Substitutions in a minibinder against a Shinella response regulator

The target was a response regulator from Shinella, possibly a single domain of the full protein.

Target sequence: MRKVLVVEDEVLIRLTLVDALHEAGFDVLDTGSAEHAIEIINAQTIHLLFTDIQLPGKLTGLDLAHRVFERFPDAGIIVASGRIQPMSTDLPPAAKFFSKPFGFDEIIACFKGMNRP

Starting minibinder, 84 residues: SRERRLRRLEERFKGLSDEELKELQERIEEQLLEFLDRYGTEEEKEEVERIYEEERAEKELSPRERVIRIAAITQAYYEEAANQ

Backbone model:
């Protein structure tokens, strides 16, 4: 069962995405904090990351995406934002970007297509 | 399923105080209504407001049970609306 880390500070989006991922058969960890996300990334194996770019505190979702790629080069990465689309050079290789508002079905489908054996 | 959603919400909210639950309820309701204002129809917004009034009027539920039911309803509506 692939483990997804969901990093999102907006509660309704986070609760809804986590539930959708559980229903799709993923093992899910979630947090609203970039700092807590770093602790999780350091402590265990993550196969998939969903992160919003804009997060409270000093770190952004782009920072998290690069940390996951550095530690788990084969991990699937989705980055989302409601404001600014990042340049492709701002993202780790093979990371996908979604603008808000996004459909939960399209996030699930994207993750299902990632790191297939 | 709706039953698994409710159980996940029950577990997730287990450690929250009544004040924290009330704040959470208000935040998720506001977030859905704002989403519908922007991307939905007036009919959808009125339907959701009516549902919330009905849930608040239900006397057989504890305040905690009511928050969990509202959260589950809000998630389901939001997911459907966002997937359109």
């Amino acid at each position: 069962m692939r483990k997804v880390l969901v990093v999102e500070d907006e509660v309704l989006i986070r609760l809804t995405l986590v539930d959708a991922l559980h229903e799709a058969g993923f093992d899910v960890l979630d947090t609203g904090s970039a700092e807590h996300a770093i602790e999780i990334i350091n402590a265990q194996t993550i196969h998939l990351l969903f992160t919003d770019i804009q997060l409270p505190g000093k770190l952004t979702g782009l920072d998290l995406a690069h940390r996951v790629f550095e530690r788990f080069p084969d991990a699937g990465i989705i980055v989302a934002s409601g404001r600014i689309q990042p340049m492709s050079t701002d993202l780790p290789p093979a990371a996908k970007f979604f603008s808000k508002p996004f459909g939960f079905d399209e996030i699930i489908a994207c993750f299902k297509g990632m790191n297939r054996p | 399923s709706r039953e698994r959603r409710l159980r996940r919400l029950e577990e997730r909210f287990k450690g929250l105080s009544d004040e924290e639950l009330k704040e959470l309820q208000e935040r998720i309701e506001e977030q859905l209504l704002e989403f519908l204002d922007r991307y939905g129809t007036e009919e959808e917004k009125e339907e959701v407001e009516r549902i919330y009034e009905e849930e608040r009027a239900e006397k057989e539920l504890s305040p905690r049970e009511r928050v969990i039911r509202i959260a589950a309803i809000t998630q389901a509506y939001y997911e459907e609306a966002a997937n359109q």

The target site comprised a helical face running from V11 to E23, the nearby D9, E10 and D30, and the segment from K100 to D105. All structures and binding outcomes described here were computed, and none was measured. Residues belong to the binder unless labelled as the target's.

1. T74Y scored far below the starting design, which remained the running best. T74, on helix 4, had rested against target L12. Tyrosine kept that contact and hydrogen-bonded to target E10, but the binder shifted, and R5 exchanged its salt bridge with target D19 for one with target D105. The ring was probably too large for the original fit.

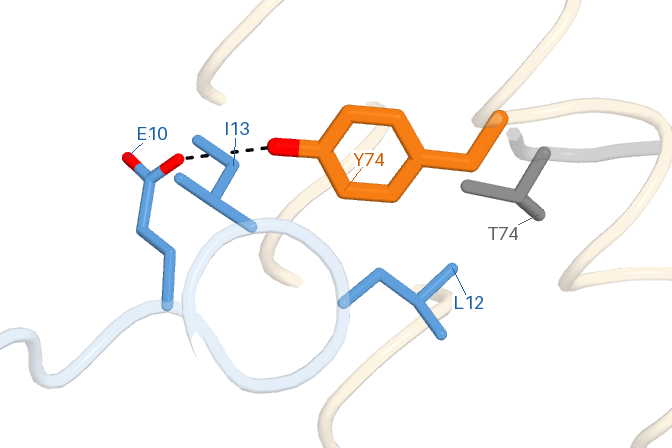
T74Y near target E10, L12 and I13, with the old binder laid onto the new pose, the old side chain gray, the new one orange and target residues blue. Each close-up shows one of several predicted models, with close polar atoms joined by dashes; the text follows the consensus of the predictions, so the two can differ.

2. Q31E and L32F together were predicted to improve binding, and both were carried forward. On helix 2, Q31 had hydrogen-bonded to the backbone of target L12, whereas glutamate bonded to the backbones of both target V11 and L12. A carboxylate suits the exposed NH groups at the start of a helix, which may have offset the like charge of target E10. F32 turned a marginal contact with target L12 into hydrophobic packing, while F13 and I28 reached target L15. Neither substitution was tested alone.

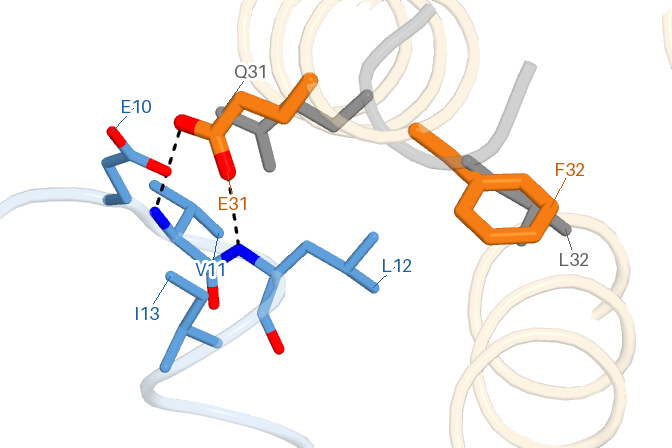
Q31E and L32F beside target E10, V11, L12 and I13.

3. With I28N and E79K, predicted binding was greatly reduced. I28 on helix 2 had lain against target L15, and E79 on helix 4 had touched target T16 near the acidic target D19. Lysine might seem a better charge match there, but the variant could not be placed reliably on the target, so its contacts offered no explanation. Losing a hydrophobic side chain at 28 was one possible cause.

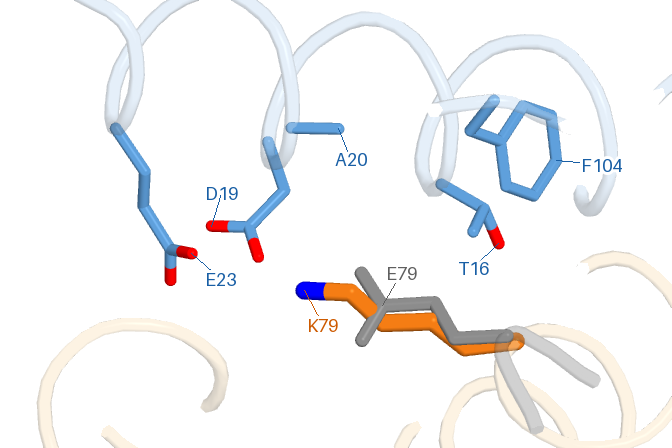
E79K with target T16, D19, A20, E23 and F104.

4. The F13L, Y78W variant was predicted to bind worse than the running best. On helix 1, leucine lost the contact F13 had made with target L15. On helix 4, Y78 had spanned target L12, I13, T16 and F104; tryptophan left target L12 and T16 and reached target K100, P101 and F102, hydrogen-bonding to the backbone of the last. The binder moved, and R8 lost its salt bridge to target E23. Either substitution could have been responsible.

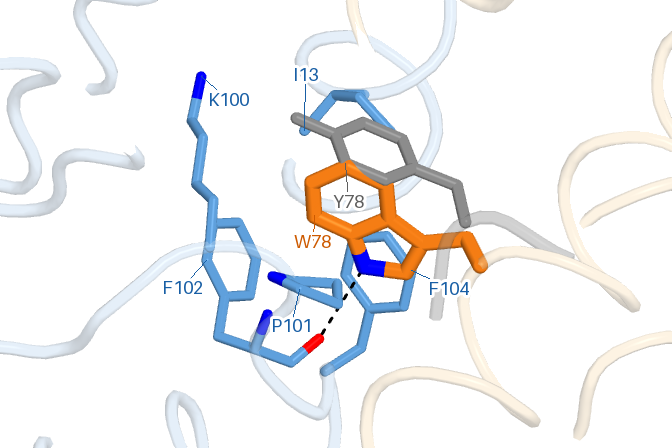
Y78W near target I13, K100, P101, F102 and F104, with the old binder laid onto the new pose.

5. F13L combined with I28M was predicted to be severely damaging. Both original side chains had contacted target L15, and no dependable binding arrangement emerged for the variant. The replacements were still hydrophobic, which suggested that shape mattered in this patch or in the binder's own packing.

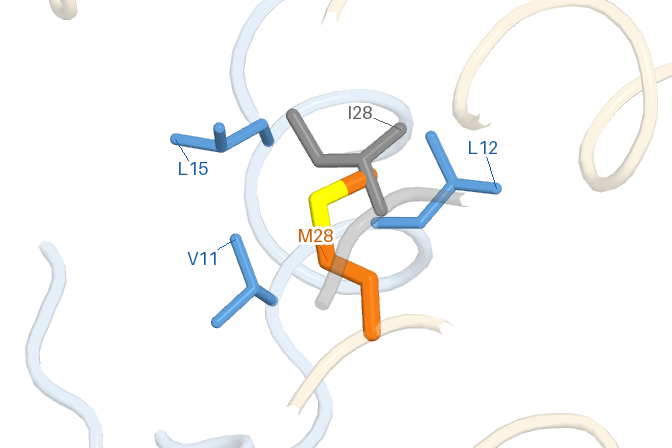
I28M beside target V11, L12 and L15.

6. A82W with N83Q scored far below the running best. At the end of helix 4, A82 had sat against target F104, but tryptophan met target P101 instead. N83 had hydrogen-bonded to the backbones of target F104 and D105; the longer glutamine lost the second of these bonds, though it still bonded to that aspartate's side chain. More distant contacts, including S1 with target E23, also disappeared, possibly because the added bulk disturbed the fit.

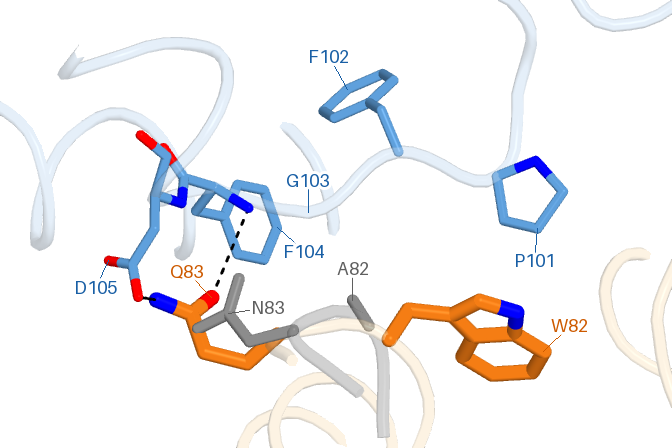
A82W and N83Q along target P101 to D105.

7. R8A and Y39F were predicted to impair binding sharply. R8 on helix 1 had formed salt bridges with target D19 and E23 and leaned on target H22. Alanine only grazed target D19, and R5 lost its salt bridge there too. On helix 2, F39 preserved the tyrosine's contact with target P101 and added target G82. The missing charge pairs seemed the likelier cause, although this trial did not separate the substitutions.

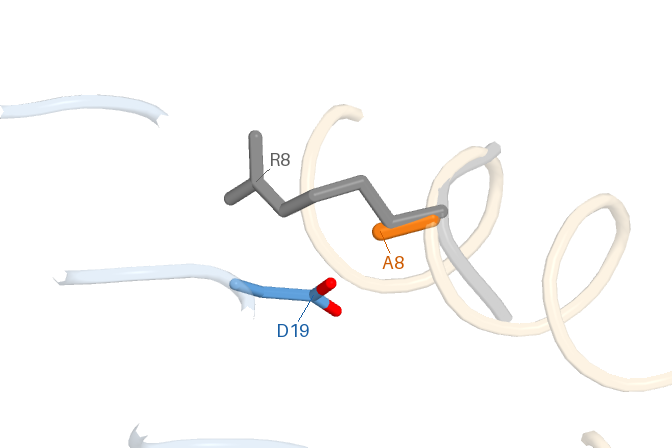
R8A opposite target D19, with the old binder laid onto the new pose.

8. N83D alone was predicted to bind far worse. Of the asparagine's hydrogen bonds to target F104 and D105, aspartate retained only the one to the target F104 backbone, and it put a negative charge beside target D105. I28 also parted from target L15. In this background, the lost bonds may have left the repulsion uncompensated.

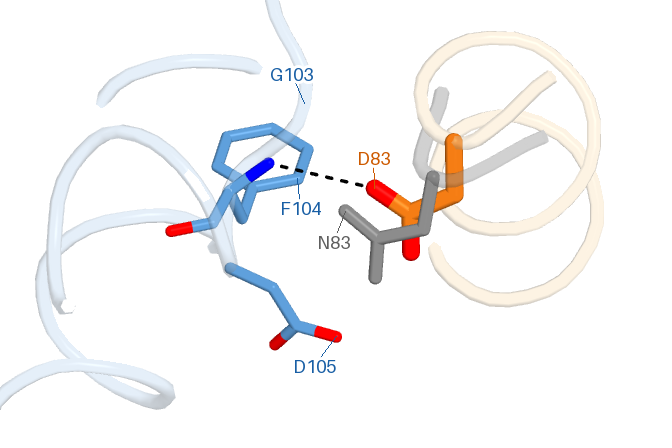
N83D beside target G103, F104 and D105.

9. A82L left predicted binding essentially unchanged and was not kept. Like alanine, leucine contacted only target F104, so the larger side chain found no new partner. Q75 gained a hydrogen bond to target T16, while N83 lost one to the backbone of target F104.

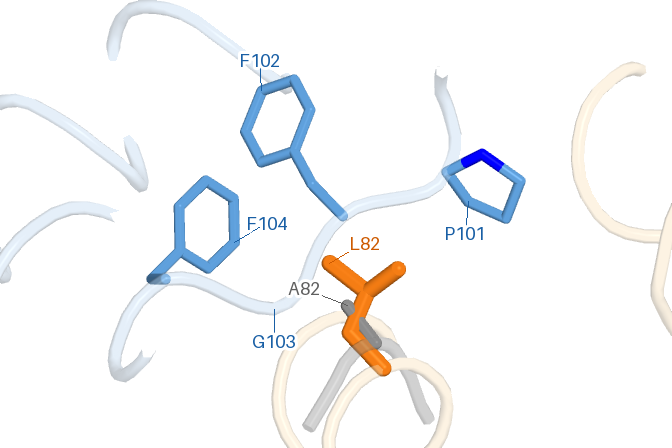
A82L with target P101, F102, G103 and F104.

10. A82V scored above the running best and was carried forward. Where alanine had met only target F104, valine lay against target F102, G103 and F104. E79 also reached target F104, although I28 left target L15. Since leucine had brought no gain, the short, beta-branched shape probably fitted this stretch of the target more closely.

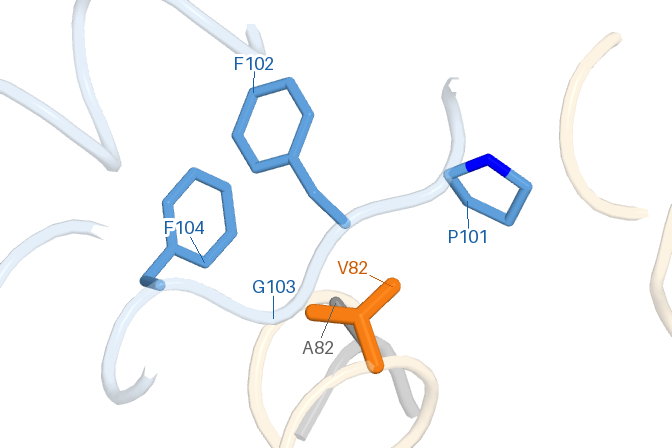
A82V with target P101, F102, G103 and F104.

11. R5K and Y78L were predicted to be tolerated, without advantage, and were not retained. On helix 1, lysine preserved the arginine's salt bridge to target D19. L78 kept the tyrosine's contacts with target L12 and F104 and traded target I13 for T16. A positive charge at 5 and a moderately sized hydrophobic group at 78 appeared sufficient.

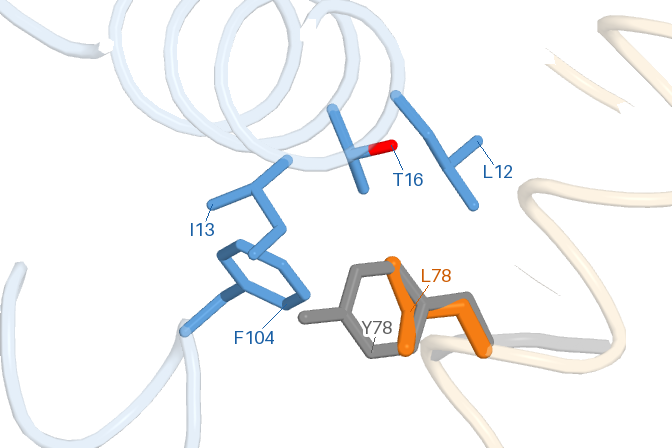
Y78L among target L12, I13, T16 and F104.

12. After R38K and Y39N, both on helix 2, predicted binding was about the same, and the running best stood. Neither residue at 38 engaged the target consistently. Asparagine nearly gave up the contact Y39 had made with target P101, suggesting that it contributed little.

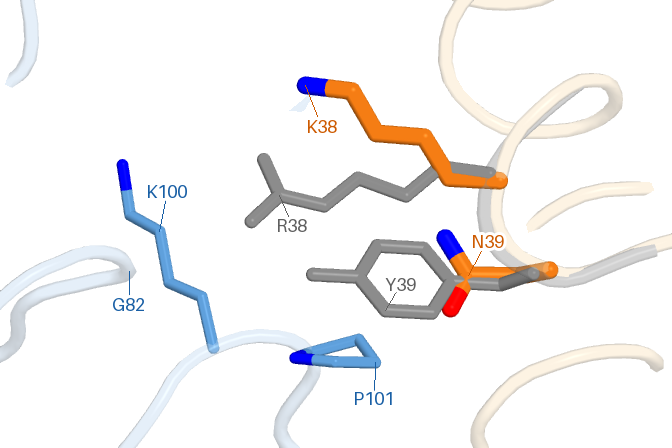
R38K and Y39N with target G82, K100 and P101.

13. Q75M paired with N83D was predicted to be advantageous, and both entered the running best. On helix 4, Q75 had touched target T16 and hydrogen-bonded to the backbone of target L15. Methionine gave up that bond but lay along target L15, T16 and D19, and I28 regained target L15. D83 still faced the like charge of target D105, yet, unlike in trial 8, it kept the backbone hydrogen bonds to both target F104 and D105 and added packing against target G103 and F104. M75 or the previously adopted V82 may have helped seat the aspartate, but the gain could not be assigned to one substitution.

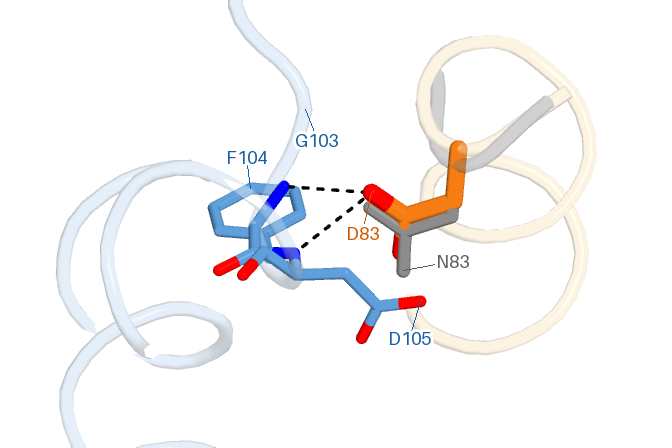
N83D with target G103, F104 and D105.

14. R27H scored level with the running best and was set aside. R27 on helix 2 had hydrogen-bonded to the backbone of target D9 and touched target V11, whereas histidine made no lasting contact. Those interactions were apparently dispensable, or were offset by new packing between E31 and target L12.

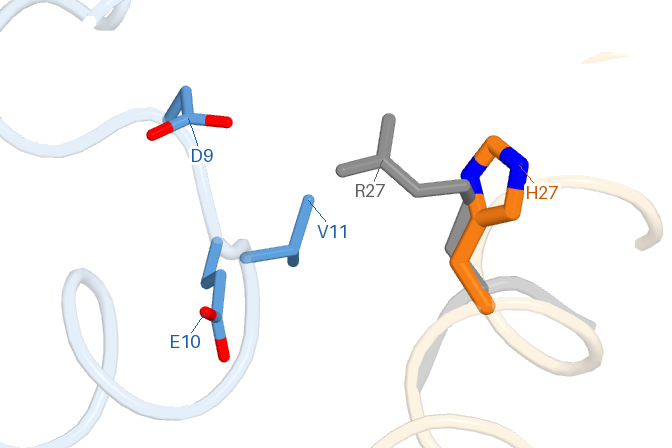
R27H near target D9, E10 and V11.

15. L24E with T74I reduced predicted binding. Position 24 on helix 2 only brushed target V11 before and after, and isoleucine, like threonine, met target L12. Elsewhere, some contacts formed, but F13 lost target L15, F35 lost target P101 and M75 lost target T16. The substituted residues' own contacts did not explain the decline.

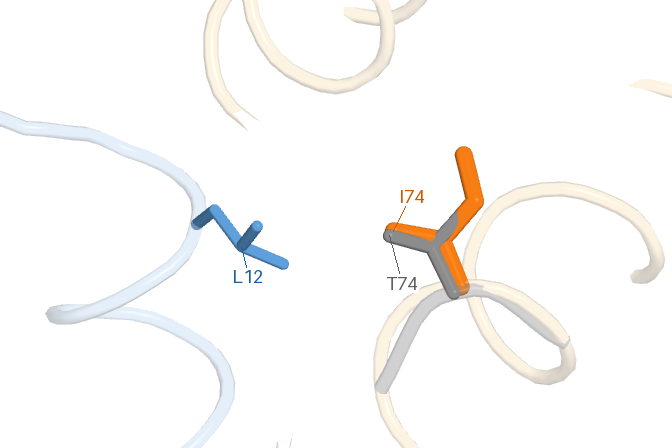
T74I against target L12.

16. T74S was predicted to be neutral and was not adopted. Serine maintained the contact with target L12, so the threonine's methyl group seemed unnecessary. Taken with trials 1 and 15, this suggested a preference for a small residue here.

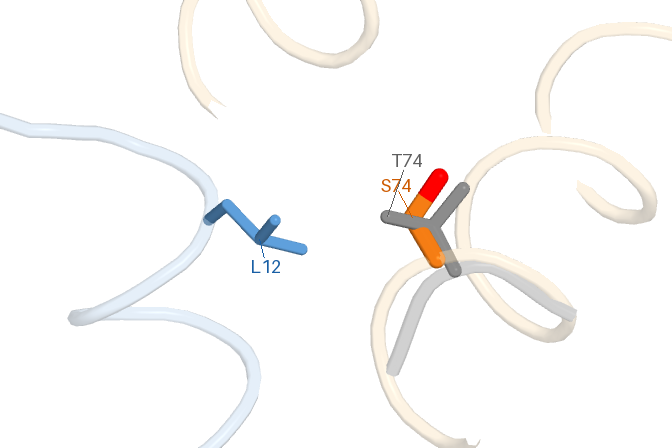
T74S against target L12.

17. Predicted binding was effectively unchanged by Y39F, and tyrosine stayed. Either ring rested on target P101, so the hydroxyl appeared to add little. This pointed further to R8A as the damaging substitution in trial 7, although the backgrounds differed.

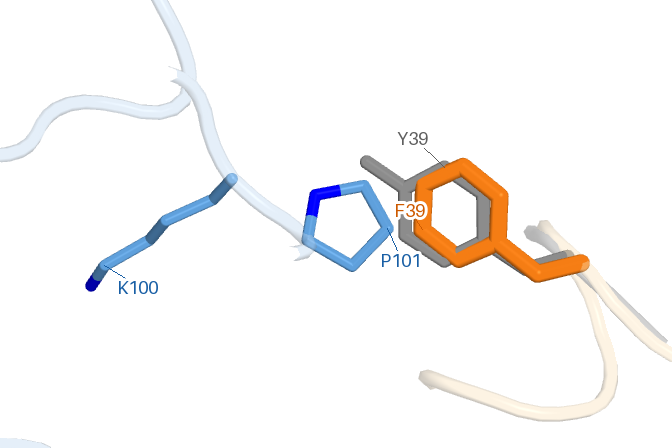
Y39F near target K100 and P101.

18. L16K with D83N scored about the same as the running best, which was retained. Position 16, in a loop, had no stable target contact as either residue. Asparagine kept the backbone hydrogen bonds to target F104 and D105 and removed the like-charge pairing, but lost packing against target G103 and F104. Aspartate therefore seemed unnecessary, making Q75M the likelier source of the gain in trial 13.

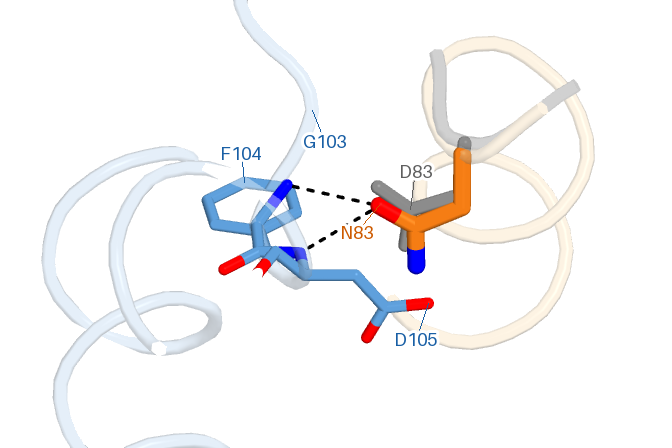
D83N beside target G103, F104 and D105.

The best design overall came from trial 13 and carried Q31E, L32F, Q75M, A82V and N83D. It was predicted to bind far better than the start, with a confidently modelled interface.

Final sequence: SRERRLRRLEERFKGLSDEELKELQERIEEEFLEFLDRYGTEEEKEEVERIYEEERAEKELSPRERVIRIAAITMAYYEEAVDQ

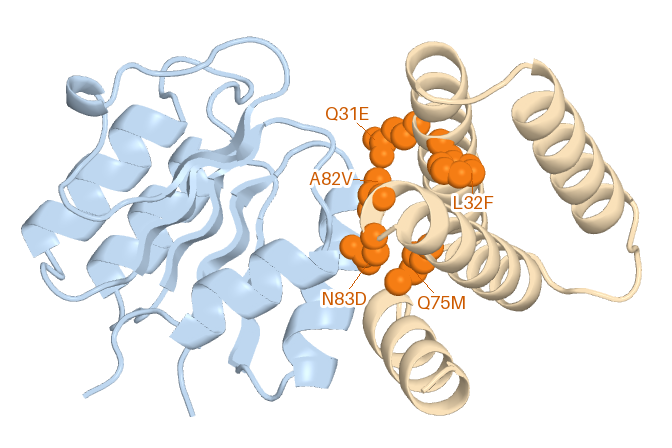
The final complex, with the target pale blue, the binder pale orange and side chains that differ from the start shown as orange spheres.

The predictions favored a hydrophobic center over target L12, L15 and T16, supplied by F13, I28, F32, M75 and tyrosine or leucine at 78, with a compact valine at 82 against target F102 to F104. Around it, they favored positive residues at 5 and 8 facing target D19 and E23, glutamate at 31 bonding to the backbone of target V11 and L12, and asparagine or aspartate at 83, provided it reached the backbones of both target F104 and D105. Position 74 suited threonine or serine, while 16, 27, 38 and 39 tolerated change. The predictions argued against tyrosine at 74 and, on the less direct evidence of paired substitutions, against tryptophan at 78 or 82, removal of R8, and replacement of F13 or I28.